# A nanobody against a DUF192 domain-containing protein

The surface this nanobody covers is made mostly of beta strands and the loops beside them, with hydrophobic side chains lying among charged and polar ones. It belongs to the target, a DUF192 domain-containing protein from an Actinomycetota bacterium. All structures and binding effects here come from computation, not from measurement.

Target sequence: MRVDHQVQPSVGVRASGRLRFSVTAPHCQGQLRLMVLDREGRVQHRMPLDPRGVRTPLQLTGFPRGEVFLVCAFCEDELVWSAPVLAG

Starting nanobody: QVQLQESGGGLVQAGGSLRLSCKASGIIFSIYTVTWYRQAPGKERELVALIHPGGSTFTVDSVKGRFTISRDNVQNTVYLEMNNLKPEDTAVYYCNARNLDTGVSYWGQGTQVTVSS

Backbone model:
Amino acid sequence: MRVDHQVQPSVGVRASGRLRFSVTAPHCQGQLRLMVLDREGRVQHRMPLDPRGVRTPLQLTGFPRGEVFLVCAFCEDELVWSAPVLAG
Amino acid sequence: QVQLQESGGGLVQAGGSLRLSCKASGIIFSIYTVTWYRQAPGKERELVALIHPGGSTFTVDSVKGRFTISRDNVQNTVYLEMNNLKPEDTAVYYCNARNLDTGVSYWGQGTQVTVSS
Repeated sequence: MRVDHQVQPSVGVRASGRLRFSVTAPHCQGQLRLMVLDREGRVQHRMPLDPRGVRTPLQLTGFPRGEVFLVCAFCEDELVWSAPVLAG
Repeated sequence: QVQLQESGGGLVQAGGSLRLSCKASGIIFSIYTVTWYRQAPGKERELVALIHPGGSTFTVDSVKGRFTISRDNVQNTVYLEMNNLKPEDTAVYYCNARNLDTGVSYWGQGTQVTVSS
């Protein structure tokens, strides 16, 4: 199953794209959370993740096409996964 | 035995600078994502900056332009250069090294940074 999450675009948004990724190695015994940062280090999106569904591909819409974002997963307050993702 | 040792914290006046160090033994930092976190009393621990094995860095907006993370492979040490410090930067700063492929993770003990106005 694909999970589509729409994020409201920020001011000055280029053509809307999506981030596609899978969180590949979560070893989390607590709350799993996702955080998306832009290249300026601003948090653009936060969401909880269900650990049982994290291996499925995720898609987040509403990101300026052509820009790279850092997608991070935290277990409680520890970074457990991150990847740069190009909005496409 | 793996150890991460933070140092360089202390008391500094607003506008001042500090350089925090995180020195590792028992691992080679270049294959780890190294992350600086900070935690102020009564608040959640928050991400400050990170450096990936390939050398790419990220810094959160609240400290961008003031803090810089870097790695010295000869010294097996990661630094956080903190400039133009503000009272809201007061916290215990923690270093974490994590291999994101294996999930192996190590924490330092933390170093206190106190910025007086």

Residues are numbered sequentially along each chain, not by an antibody scheme. Each candidate adds mutations to the template, meaning the best design so far, and is compared with it. Mutations are always in the binder, either in its binding loops (CDR1, CDR2 and CDR3) or in the supporting framework.

Candidate 1. F58W and T59A alter neighbors in CDR2, where Phe58 rests on the target's Leu70 and Thr59 grazes its Glu40 and Gly41. Carrying these mutations, the binder is predicted to attach much less firmly, and the template stays. No reliable binding arrangement emerges. Tryptophan may fit poorly where phenylalanine sat, but the loss of threonine could matter just as much.

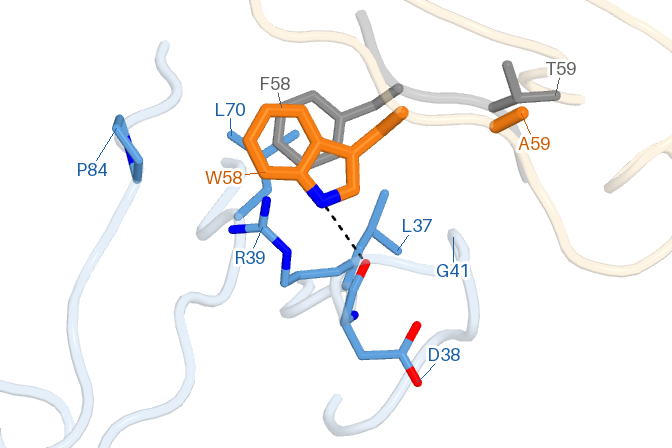
F58W and T59A near the target's Leu37, Arg39 and Leu70, with old side chains gray, new ones orange and target residues blue. Here and below, any dashes link polar atoms that lie close in one sampled model; only those that persist from model to model count as bonds in the text.

Candidate 2. H52L replaces a CDR2 histidine that hydrogen-bonds to the target's Ser82, and L100N replaces a CDR3 leucine lying against the target's Trp81. The predicted interaction suffers badly, so neither is kept. The variant has no dependable placement on the target. Leucine cannot make histidine's side-chain hydrogen bond, which is one possible cause, although the pair cannot be separated here.

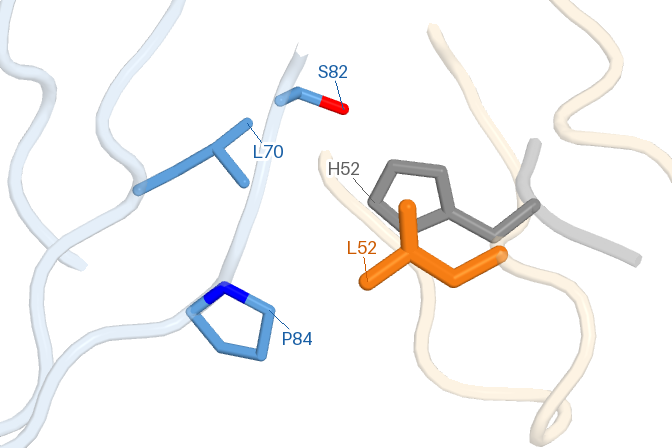
H52L beside the target's Leu70, Ser82 and Pro84.

Candidate 3. R98W and S105N both fall in CDR3. Arg98 forms a salt bridge with the target's Glu78 and leans on its Val80, while Ser105 hydrogen-bonds to the same glutamate. The way I see it, the pair is a large predicted loss for binding, and it is dropped. With the complex left uncertain, I can only suggest that a rigid indole is an awkward substitute for a flexible chain.

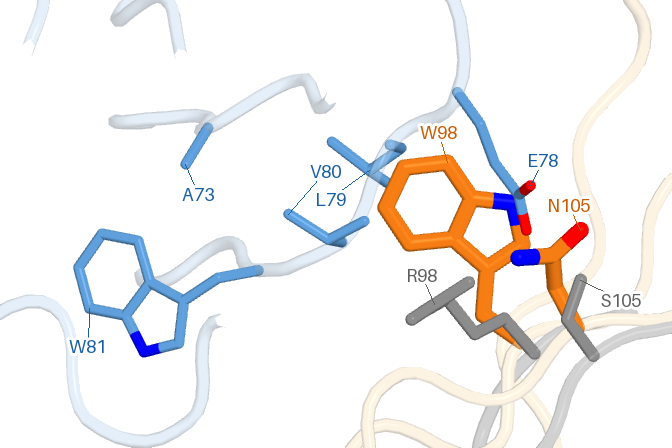
R98W and S105N on the earlier pose, with target residues Glu78 to Trp81.

Candidate 4. T35G and T59S shrink two threonines. Thr35, in CDR1, just reaches the target's Leu79, and Thr59 skims its Glu40 and Gly41. The variant is expected to leave the binder far less able to bind, and the template stands. No convincing complex forms. Such faint contacts hardly explain this; perhaps these branched side chains, which suit beta strands, support the nanobody's own shape.

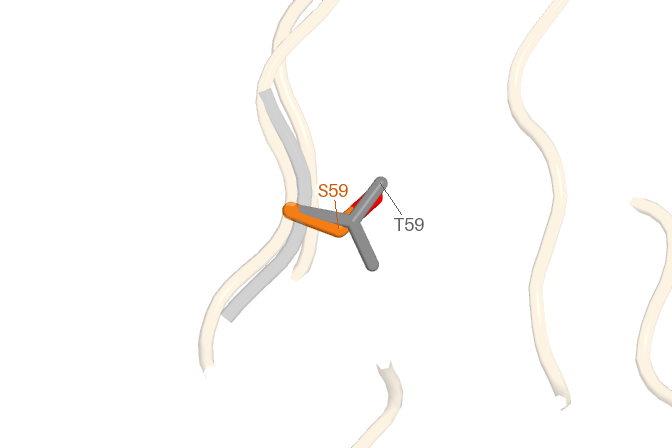
T59S on the earlier pose, with no target residue close enough to draw.

Candidate 5. R98M and L100N replace the arginine that meets the target's Glu78 and Val80 and the leucine that meets its Trp81. Of the two, template and variant, the better predicted binder is the variant, which becomes the new template. Met98 lies along the target's Leu79, Val80 and Trp81, while Asn100 keeps the Trp81 contact and hydrogen-bonds to the backbone of Ser82. Elsewhere, the binder's His52 meets the target's Ala83, its Arg45 forms a salt bridge with the target's Asp77, and its Glu44 no longer sits close to that like charge. A flexible, nonpolar chain seems to suit this stretch, though the credit is shared. Since L100N also appeared in candidate 2, either H52L was the trouble there or asparagine depends on its company.

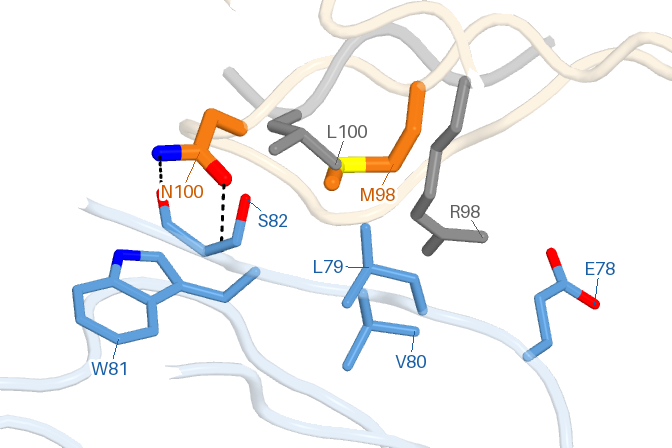
R98M and L100N along target residues Glu78 to Ser82.

Candidate 6. L50I reshapes a CDR2 leucine that presses on the target's Leu70, and S105A removes the hydroxyl that bonded to its Glu78 in the starting design. Against this target, the variant is predicted to be a far worse binder than the template, and it is discarded. Its position on the target is unresolved. Isoleucine branches closer to the backbone than leucine, so shape may matter at position 50, or the hydroxyl may be missed.

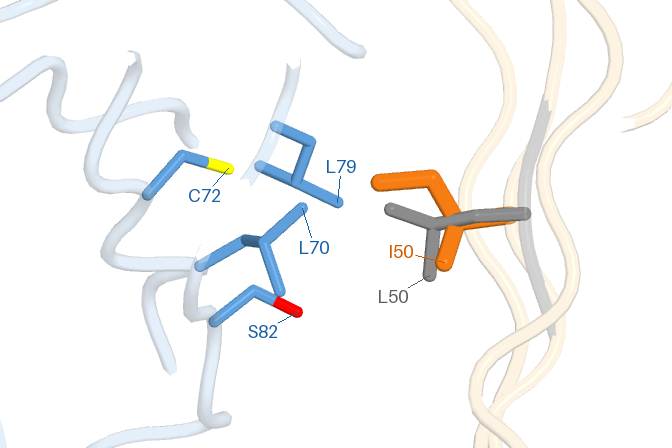
L50I on the earlier pose, with the target's Leu70, Cys72, Leu79 and Ser82.

Candidate 7. N96D and N100S change CDR3. Asn96 now only brushes the target's Glu78, whereas Asn100 contacts its Trp81 and the Ser82 backbone. With these mutations, the binder is expected to attach much less firmly, so both asparagines stay. No trustworthy pose results. Asp96 would put a negative charge near Glu78, and serine may be too short to do the work of Asn100.

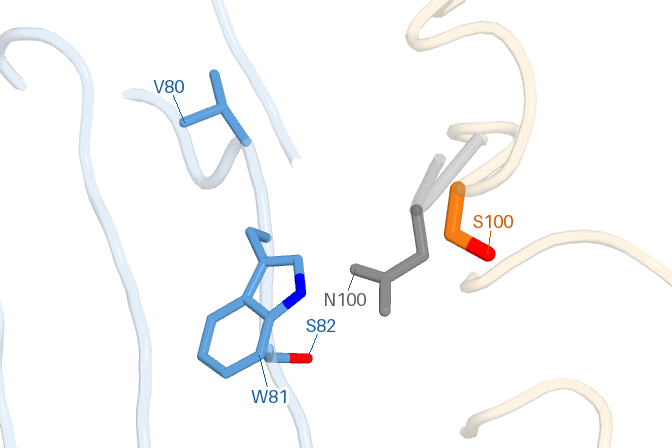
N100S on the earlier pose, with the target's Val80, Trp81 and Ser82.

Candidate 8. T59I and D101V make two peripheral positions hydrophobic. Thr59 lightly touches the target's Glu40 and Gly41, and Asp101, in CDR3, its Thr24 and Ala25. The modelled interaction suffers greatly, and the template is unchanged. Ile59 and Val101 still make only glancing contact, and the binder's Arg45 loses its salt bridge to Asp77. The new nonpolar surface apparently finds little to cover, though the contacts do not fully explain so large a drop.

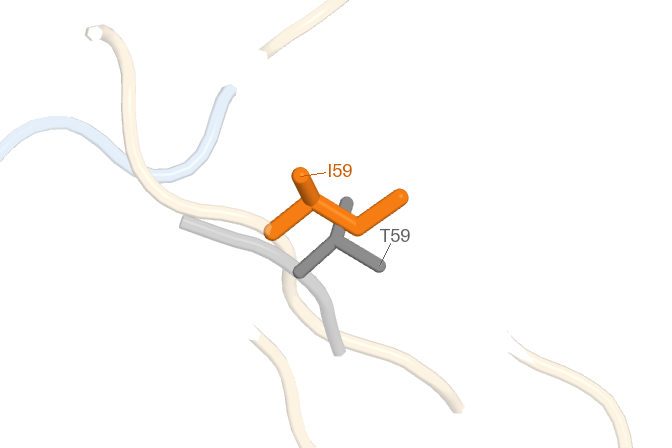
T59I, with no target residue near enough to show.

Candidate 9. M98Y and G103L enlarge two CDR3 residues. Met98 spans the target's Leu79, Val80 and Trp81, and Gly103 skirts its Ala25, Pro26 and Val80. I read the pair as a heavy predicted loss for binding, and it is not carried forward. Tyr98 retains only Val80, while Leu103 settles against the target's Thr24, Pro26 and His27. The ring probably cannot follow the strand as methionine does, and the new contacts off to the side do not compensate.

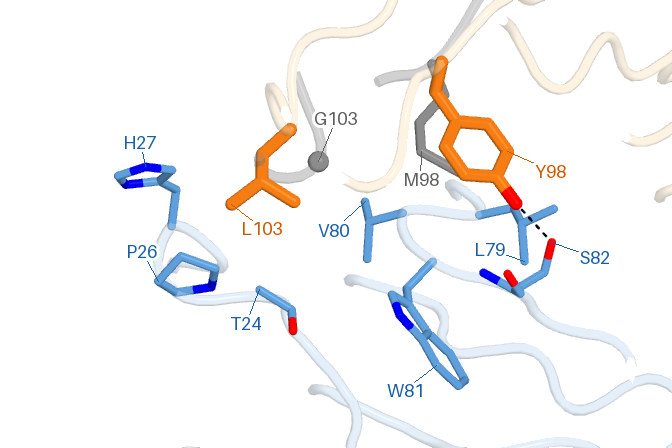
M98Y and G103L with the target's Thr24, Pro26, His27 and Leu79 to Ser82.

Candidate 10. L50G strips away the side chain that meets the target's Leu70, and D101S alters the aspartate at the fringe of its Thr24 and Ala25. The variant is computed to be far less able to bind, so the template remains. It finds no clear seat on the target. Glycine could leave a gap beside Leu70, but a contribution from D101S cannot be excluded.

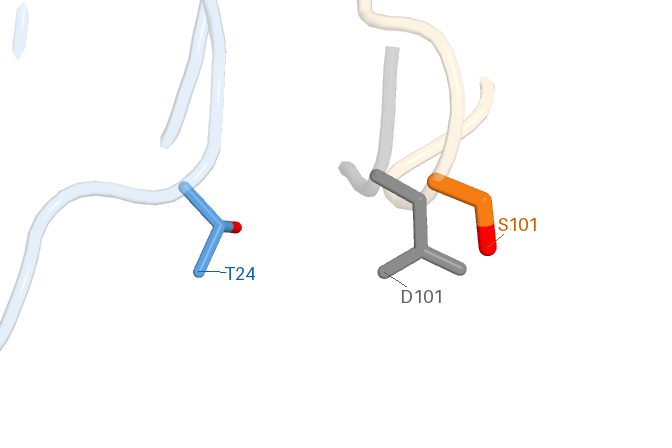
D101S on the earlier pose, near the target's Thr24.

Candidate 11. S56I and F58Y both lie in CDR2, where Ser56 is at the edge of the target's Pro84 and Phe58 sits on its Leu70. Between template and variant, the prediction favors the variant, which takes over as template. The binder shifts on the target. Ile56 now nestles against Leu37, Arg39 and Leu70, while Tyr58 covers Met35, Leu37 and Val43 and hydrogen-bonds to Arg46. The binder's Thr33 gains contact with Leu79 and a hydrogen bond to Ser82, and its Tyr37 meets Glu78. In exchange, its His52 lets go of Ser82 and Ala83, and the Arg45 salt bridge disappears. Together, the mutations seem to cover a hydrophobic patch while offering a hydroxyl to the arginine beside it.

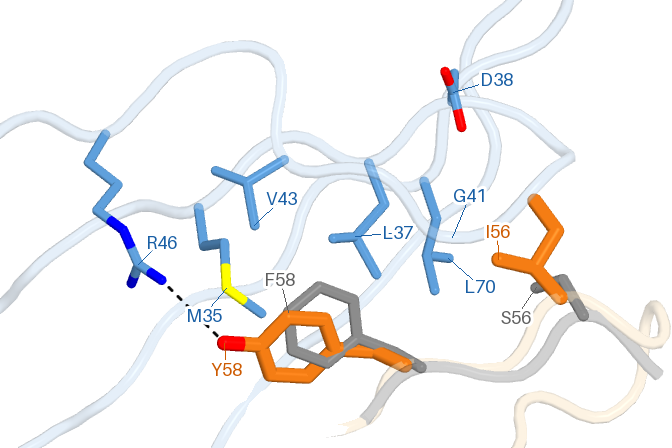
S56I and F58Y, with the old binder laid onto the new pose, near the target's Met35, Leu37, Val43, Arg46 and Leu70.

Candidate 12. L50F enlarges a leucine that now only grazes the target's Leu70, Cys72 and Phe74, and I56V shortens the isoleucine resting on its Leu37, Arg39 and Leu70. As a binder of this target, the variant is predicted to fall far below the template, and it is set aside. No credible complex is obtained. Phenylalanine may crowd the interface, or valine may fill its site less completely.

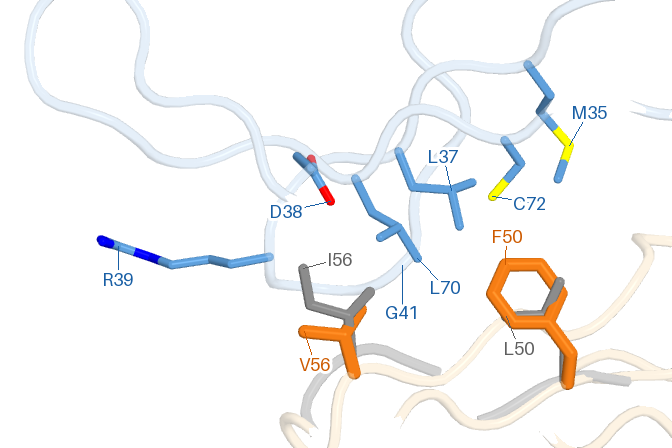
L50F and I56V on the earlier pose, with the target's Leu37, Arg39, Leu70 and Cys72.

Candidate 13. G103F and S105Y put rings into CDR3, where Gly103 makes slight contact with the target's Val80 and Ser105 with its Glu78. So mutated, the binder is predicted to attach less firmly, and the template holds. Phe103 reaches the target's Thr24, and Tyr105 lies against Val80 and hydrogen-bonds to its backbone. However, the binder's Tyr58 loses its bond to Arg46. Added bulk in one loop may disturb the seating of another.

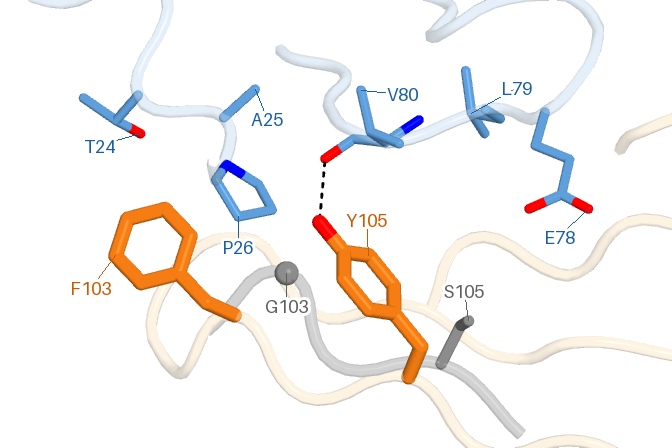
G103F and S105Y with target residues Thr24 to Pro26 and Glu78 to Val80.

Candidate 14. Y58H replaces the tyrosine that covers the target's Met35, Leu37 and Val43 and bonds to its Arg46, while S105W replaces the serine near its Glu78. The computed interaction suffers severely, and both mutations are dropped. The binding mode becomes uncertain. Histidine is shorter and more polar than tyrosine, so it may serve neither the patch nor the arginine well; tryptophan may also crowd CDR3.

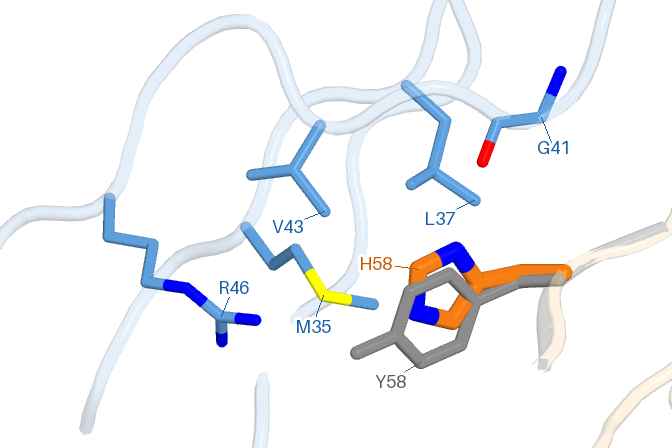
Y58H on the earlier pose, with the target's Met35, Leu37, Val43 and Arg46.

Candidate 15. G54V adds a side chain at a CDR2 position with no consistent target contact, and N100D makes an acid of the asparagine that hydrogen-bonds to the target's Ser82. To my eye, the pair is a predicted gain for binding, and this variant becomes the template. Val54 rests on the target's Pro84, and Asp100 keeps the Ser82 hydrogen bond while also fitting snugly against that residue. Valine suits proline's nonpolar ring, and a carboxylate is a good hydrogen-bond acceptor, so either or both may help.

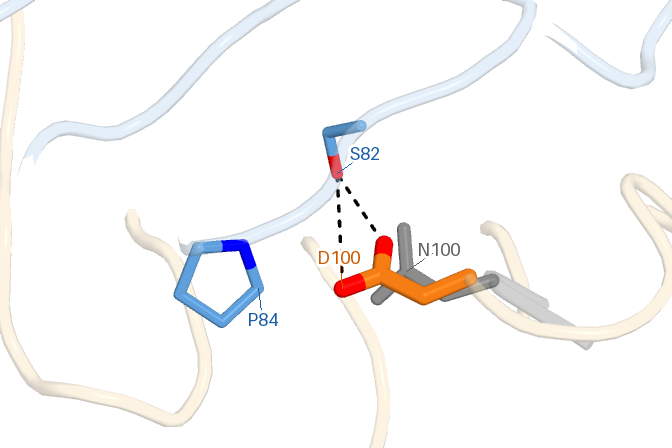
N100D beside the target's Ser82 and Pro84.

Candidate 16. H52T shortens the histidine that now lies against the target's Leu70 and Pro84, and M98Y replaces the methionine along its Leu79, Val80 and Trp81. The variant is expected to be much less able to bind, so the template is retained. Its placement is too doubtful to read contacts from. Threonine may not span the distance that histidine does, and tyrosine may fit as poorly as it seemed to in candidate 9.

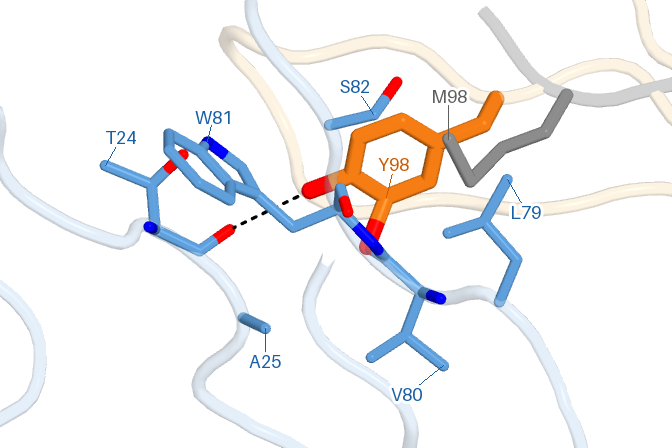
M98Y with the target's Thr24, Ala25 and Leu79 to Ser82.

Candidate 17. I56S returns serine to the position touching the target's Leu37, Arg39 and Leu70, and M98Y again replaces the methionine along its Leu79, Val80 and Trp81. Of the two designs, the template is by far the better predicted binder, and it stays. The variant has no well-defined pose. Both mutations probably weaken hydrophobic packing. Tyr98 has now accompanied large predicted losses with three different partners, which makes it suspect, although it is never tested alone.

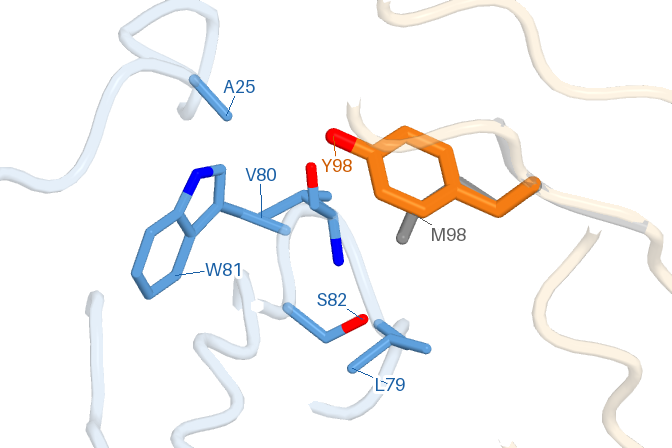
M98Y on the earlier pose, with the target's Ala25 and Leu79 to Ser82.

The best design overall is candidate 15, which differs from the start by G54V, S56I, F58Y, R98M and L100D. It is predicted to bind far better than the starting nanobody, and its interface is modelled with confidence.

Final sequence: QVQLQESGGGLVQAGGSLRLSCKASGIIFSIYTVTWYRQAPGKERELVALIHPVGITYTVDSVKGRFTISRDNVQNTVYLEMNNLKPEDTAVYYCNAMNDDTGVSYWGQGTQVTVSS

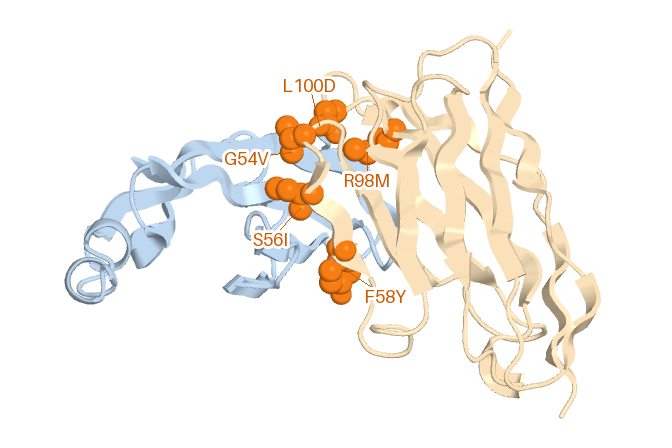
The whole final complex, with the target pale blue, the binder pale orange and side chains that differ from the start as orange spheres.

The predictions favor a binder that covers two neighboring regions of this target. On the patch around the target's Met35, Leu37, Val43 and Leu70, they favor a branched hydrophobic residue at binder position 56 and, at 58, an aromatic ring whose hydroxyl can reach Arg46. The binder's His52 spans the target's Leu70 and Pro84, and a small nonpolar residue at 54 adds to the Pro84 contact.

Along the target's strand from Glu78 to Ser82, they favor flexible, nonpolar methionine at binder position 98 and a short hydrogen-bonding residue, aspartate or asparagine, at 100. Unchanged binder residues complete the interface: Thr33 meets Leu79 and Ser82, Tyr37 bonds to the Leu79 backbone, Tyr37 and Trp107 lie against Glu78, and Leu47 rests on Phe74. Salt bridges to Glu78 or Asp77 appear dispensable.

The predictions disfavor aromatic rings at binder position 98, bulk at 103 and 105, a smaller residue at 56, and tryptophan or histidine at 58. Every candidate that changes Thr35, Leu50, His52, Thr59, Asn96, Asp101 or Ser105 also does worse, so even a light contact is no sign that a position is free to vary. Because all mutations come in pairs, these are preferences inferred from combinations, and none is established for a single residue.